The target is a bacterial DRTGG domain-containing protein, modelled with this sequence: MLLSEIAMILKARFLFGRELCSKEVLNVGASDLMSDILAADSAGSLLLTGLTTQQVIRTASIAGASAIVLIRGKVPHQAIIDLAREENLPLLTTPLSMFVASGRLYMHELKGLDNGR

The starting design is a 73-residue minibinder: MNAREARRILERILEAGRRDPERLLRLLDELNARLVRVLRRAEMEGDPRGPDDALFMIYMLQNVRDKVRAMMQ

Here is the predicted structure of the unmutated complex.
């Protein structure tokens, strides 16, 4: 599924990386625990999270995630957006909650990490 | 895990790497898996600062791993 399609499904807007909207997304890691992302094969995944710290950006980058979507309309400090830019990692925000965002993606047949995480 | 334990582990990894870079990568992967479990345990404890040390070490380990892989290419 393309990142542009995900942005539409989630009513999300780009904080950075709109020009990368054709990136492929293979699955979804919906978690506020960075160990969930680091323990799984998260390459090509979407990280869906409520955390806005630099650790989110660095973890997603190390894991090879395709993009990050922040829930509940969160907009992080500019330094975090700048870090996403430095990592060439698309960063989006959705007004949706974690459950509703995850549910919409699941109904469009995106899977969790490791076949059900 | 404390800084002294981390230093001992790093020294063992560096010694192994001088002799066998492929073994070094396997040791780095094993250490990474252990650090992720430490991170998980700290996250489950609910201390908002508890995960920071584990994450820092994971990030540093990834840099070392990337450097070693680049040298083998």
């Amino acid at each position: 599924m393309l990142l542009s399609e995900i942005a539409m499904i989630l009513k999300a807007r780009f904080l950075f990386g709109r020009e990368l909207c054709s990136k492929e997304v293979l699955n979804v890691g919906a978690s506020d625990l960075m160990s969930d992302i680091l323990a799984a094969d998260s390459a090509g995944s979407l990280l869906l999270t409520g955390l806005t710290t630099q650790q989110v950006i660095r973890t997603a980058s190390i894991a090879g995630a395709s993009a990050i979507v922040l829930i509940r309309g969160k907009v992080p400090h500019q330094a975090i957006i700048d870090l996403a830019r430095e990592e060439n990692l698309p960063l989006l925000t959705t007004p949706l909650s974690m459950f509703v965002a995850s549910g919409r993606l699941y109904m469009h047949e995106l899977k969790g990490l490791d076949n059900g995480r | 895990m404390n800084a002294r334990e981390a230093r001992r582990i790093l020294e063992r990894i560096l010694e192994a790497g001088r002799r066998d870079p492929e073994r070094l990568l396997r040791l780095l992967d094993e250490l990474n898996a252990r650090l992720v479990r430490v991170l998980r345990r700290a996250e489950m404890e609910g201390d908002p600062r508890g995960p920071d040390d584990a994450l820092f070490m994971i990030y540093m380990l990834q840099n070392v791993r990337d450097k070693v892989r680049a040298m083998m290419q």

The site on the target comprises loop residues D32 and L33, the adjoining helical residues M34, S35, D36, L38 and A39, and a second helical stretch bearing Q55, R58, T59 and I62. Binder helix 2 lies against target residues L33 to A39, while binder helix 3 mainly faces the second stretch. All structures and outcomes here come from a structural model and are plausible predictions that no measurement has confirmed.

The first candidate combines E43R and Y59A and ranks far worse than the start, which remains the incumbent. Binder E43 originally hydrogen-bonds to the backbone of target M34 and S35 and to the S35 side chain, while binder Y59 bonds to target Q55 and T59. The variant cannot be placed reliably, and the loss cannot be assigned to either replacement alone.

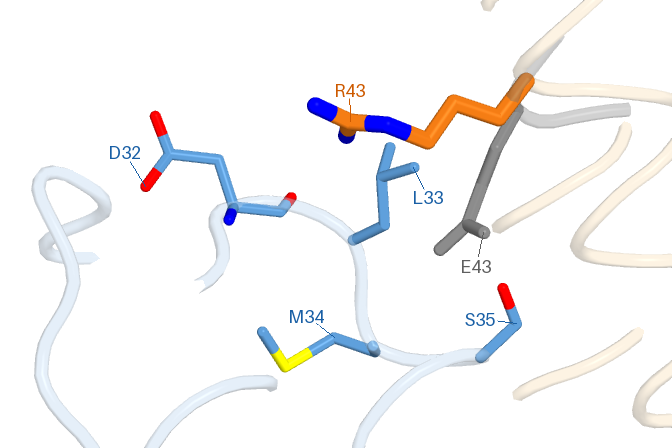
E43R is overlaid on the earlier pose near target D32, L33, M34 and S35, with the old side chain gray, the new one orange and target residues blue. Here and below, any dashes link polar atoms that lie close in one sampled model; a bond that most other predictions lack is treated as absent in the text.

M44Q leaves the ranking essentially unchanged and is not kept. Binder M44 rests against target L33, whereas glutamine finds no lasting partner, suggesting that this hydrophobic contact contributes little.

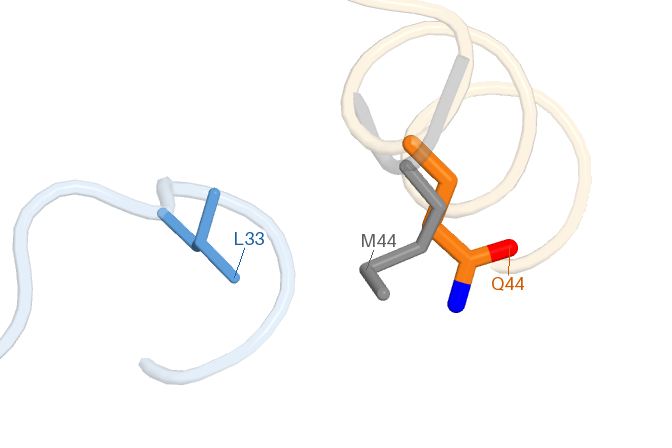
M44Q is shown beside target L33.

With L39E, predicted affinity decreases sharply. Binder L39, on helix 2, sits against target M34 and S35, and the glutamate variant has no dependable binding mode. The likely cost is burying a charge where a nonpolar side chain fits.

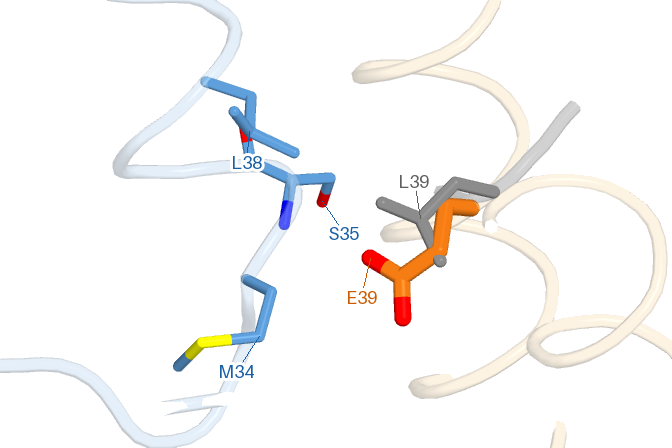
L39E is superimposed on the earlier pose, with target M34, S35 and L38.

L39R is strongly disfavored by the calculation, and its placement is also uncertain. Since both charges fare badly, the surface at target M34 and S35 appears to need a hydrophobic partner. Leucine stays.

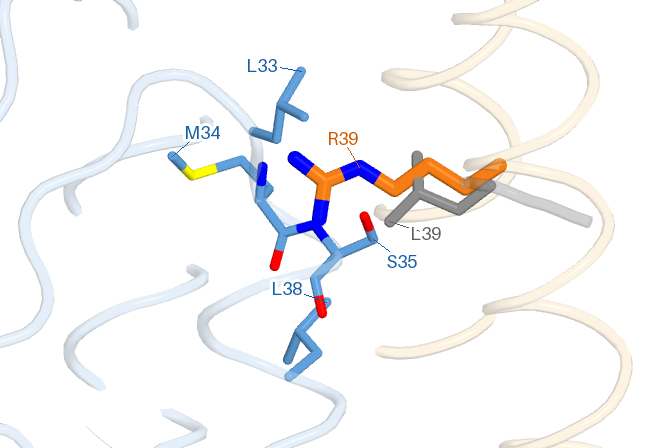
L39R is laid onto the earlier pose beside target L33, M34, S35 and L38.

Y59Q, on helix 3, outperforms the start in silico and becomes the incumbent. The tyrosine hydrogen-bonds to target T59 and the Q55 backbone and leans on target R58 and I62. Glutamine retains only the contact with target I62, which binder I58 now also reaches. A smaller side chain may let the helix settle more comfortably, outweighing the lost bonds.

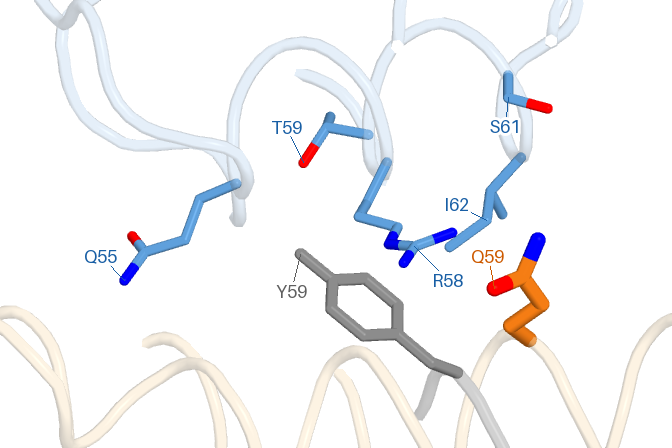
Y59Q appears with target Q55, R58, T59, S61 and I62.

Pairing A33L with R40G gives a large predicted loss, and neither is retained. Binder A33 has no persistent target contact, whereas binder R40 lies against target S35 and forms a salt bridge with target D36. Glycine removes that side chain and may destabilize helix 2, but the modelled complex is unreliable and a role for A33L cannot be excluded.

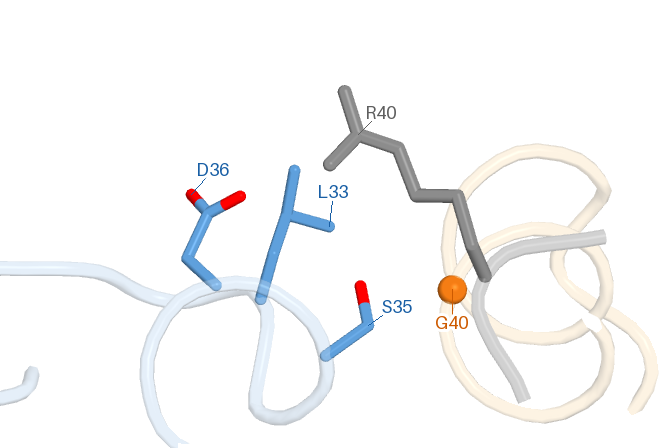
R40G is overlaid on the earlier pose, with target L33, S35 and D36.

The L55F candidate ranks worse than the incumbent. Binder L55 touches target Q55, and phenylalanine extends to target R58 and T59 as well. Elsewhere, however, binder L39, M44 and I58 lose contact with target M34, L33 and I62, respectively. The ring seems to gain local contact at the expense of the fit of both helices.

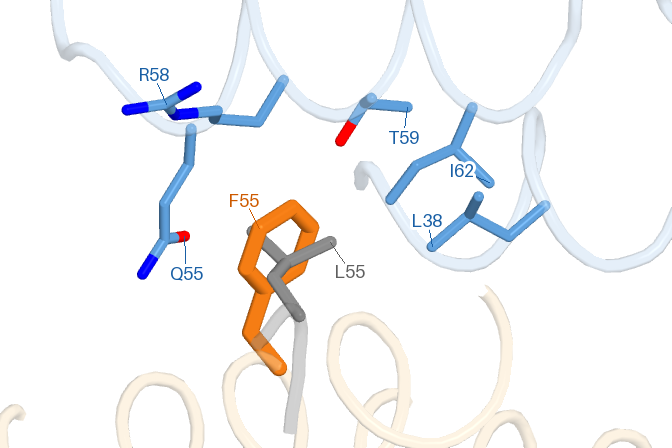
L55F is shown among target L38, Q55, R58, T59 and I62.

P48D is neutral in the calculation, so the incumbent stands. Binder P48, on helix 3, only grazes target Q55, and aspartate makes no stable contact, as befits a peripheral position.

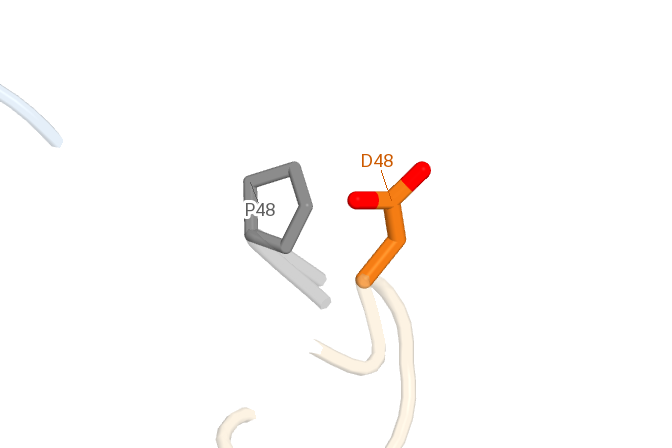
P48D is shown with no target residue close enough to draw.

P48D together with P51I yields a predicted gain, and both are carried forward. Binder residue 48 still only brushes target Q55, and isoleucine at 51 meets that same residue, as proline did. Because P48D alone is neutral, P51I probably supplies the benefit, alone or in concert with it. The contacts do not explain why, although removing proline may give a more regular helix.

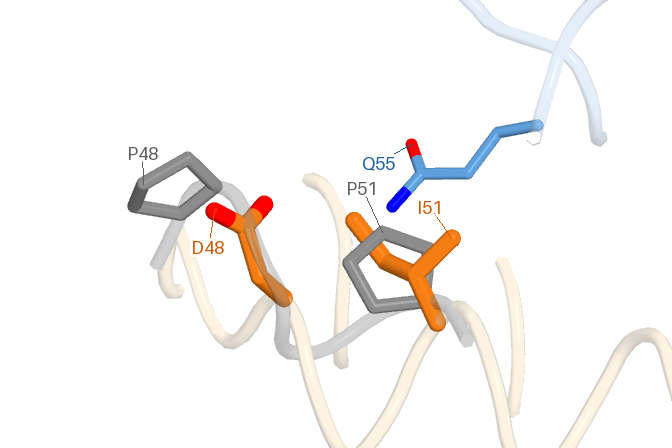
P51I and P48D appear beside target Q55.

With I58F, predicted affinity increases, and this candidate becomes the incumbent. In the preceding design, binder I58 contacts only target L38, whereas phenylalanine spans target L38 and I62. Binder N32 gains a hydrogen bond to the target L38 backbone, binder D48 bonds to target Q55, and binder I51 reaches target M34, although binder V36 parts from target S35 and L38. The larger ring plausibly bridges the hydrophobic surfaces of the two target helices.

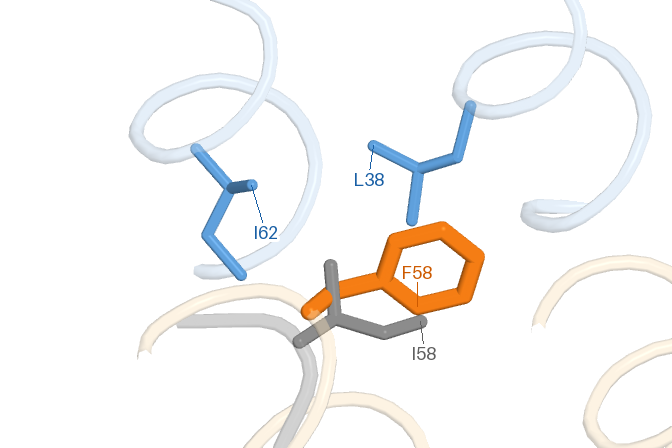
I58F is shown with target L38 and I62.

F58H underperforms in silico and is set aside. Histidine still touches target L38 and I62, and binder V36 regains target L38, but the hydrogen bond from binder N32 disappears, as does the packing of binder E43 and I51 against target M34. A smaller, more polar ring appears less suited to this aliphatic patch.

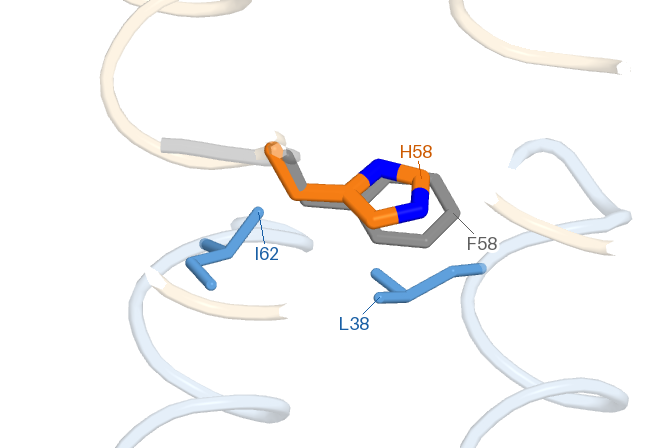
F58H is drawn next to target L38 and I62.

The candidate carrying N32V and L55S ranks far below the incumbent. Valine cannot make the side-chain hydrogen bond that binder N32 offers the target L38 backbone, and serine lacks the nonpolar bulk that binder L55 sets against target Q55 and I62. The model finds no trustworthy arrangement, and either replacement or both could be responsible.

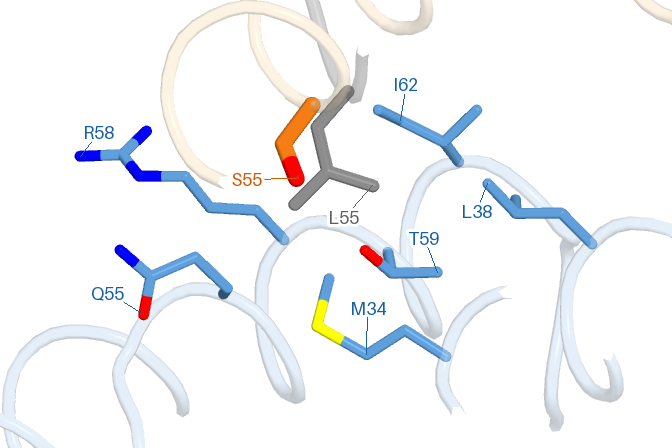
L55S is superimposed on the earlier pose among target M34, L38, Q55, R58, T59 and I62.

L24G is favored by the calculation and joins the incumbent. Neither leucine nor glycine at this helix 2 position has a sustained contact with the target, so the contacts do not explain the gain. An indirect effect on the binder's own shape is possible.

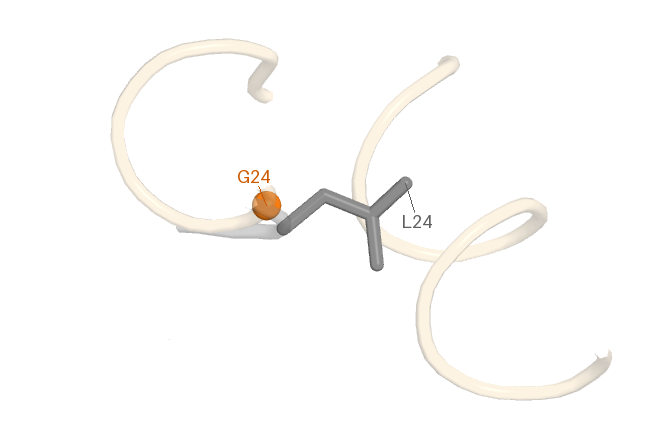
L24G is shown without target residues, as none lies nearby.

V36A ranks about level with the incumbent and is not adopted. Both side chains touch target A39, so a methyl group appears sufficient here.

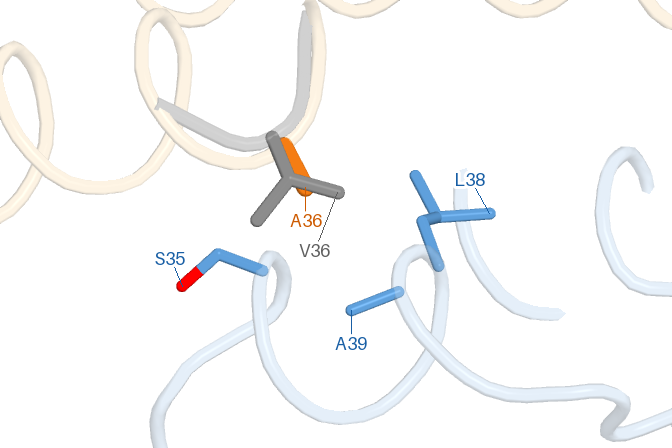
V36A appears with target S35, L38 and A39.

R40H makes little difference to predicted affinity, and arginine stays. Histidine keeps a hydrogen bond to target S35 but gives up the packing against it and the salt bridge with target D36, while binder M44 loses target L33. The salt bridge therefore seems dispensable in this setting, and its removal alone is unlikely to explain the result for A33L with R40G.

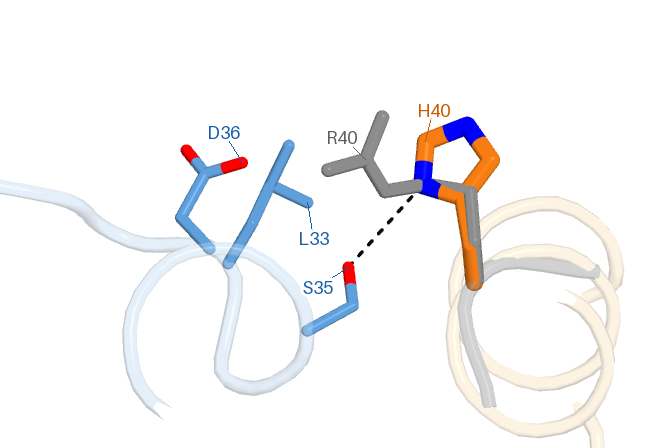
R40H is shown beside target L33, S35 and D36.

E43Q brings a predicted loss and is not kept. Glutamine preserves the hydrogen bonds to the backbone of target M34 and S35, but loses the bond to the S35 side chain and the packing there. Binder R40 also lets go of target S35. A carboxylate probably suits this site better because both its oxygens can accept hydrogen bonds from the backbone amides and serine hydroxyl at the start of the target helix.

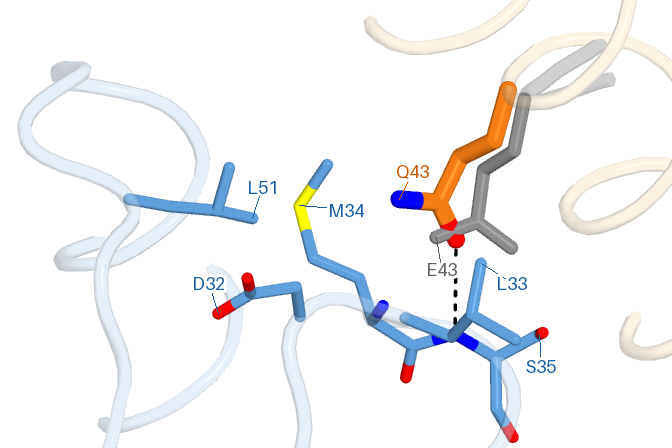
E43Q is drawn with target D32, L33, M34, S35 and L51.

The best design overall carries L24G, P48D, P51I, I58F and Y59Q. It ranks far better than the start, and its interface is predicted with confidence. Its sequence is: MNAREARRILERILEAGRRDPERGLRLLDELNARLVRVLRRAEMEGDDRGIDDALFMFQMLQNVRDKVRAMMQ

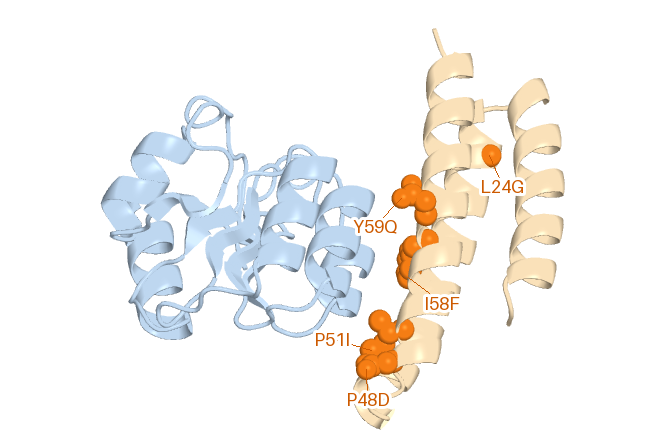
The final complex shows the target in pale blue and the binder in pale orange, with side chains that differ from the start as orange spheres.

Against this target, the predictions favor a polar anchor beside a well-fitted hydrophobic surface. On binder helix 2, they favor glutamate at 43 to bond with target M34 and S35, and a nonpolar leucine at 39 against the same residues. On binder helix 3, they favor phenylalanine at 58 across target L38 and I62, leucine over phenylalanine at 55, and glutamine over tyrosine at 59. Isoleucine at 51, tested only alongside aspartate at 48, is preferred to proline and ends up against target M34 and Q55. Binder N32 and D52 add hydrogen bonds to the target L38 backbone and Q55, respectively, though neither is tested alone.

Binder positions 36, 40, 44 and 48 each tolerate the single replacement tried, and the preference for glycine at 24 remains unexplained. The predictions argue against either charge at binder position 39, a neutral amide at 43, a bulky ring at 55 and a polar ring at 58. They also strongly disfavor E43R with Y59A, A33L with R40G, and N32V with L55S, without showing which member of each pair is responsible.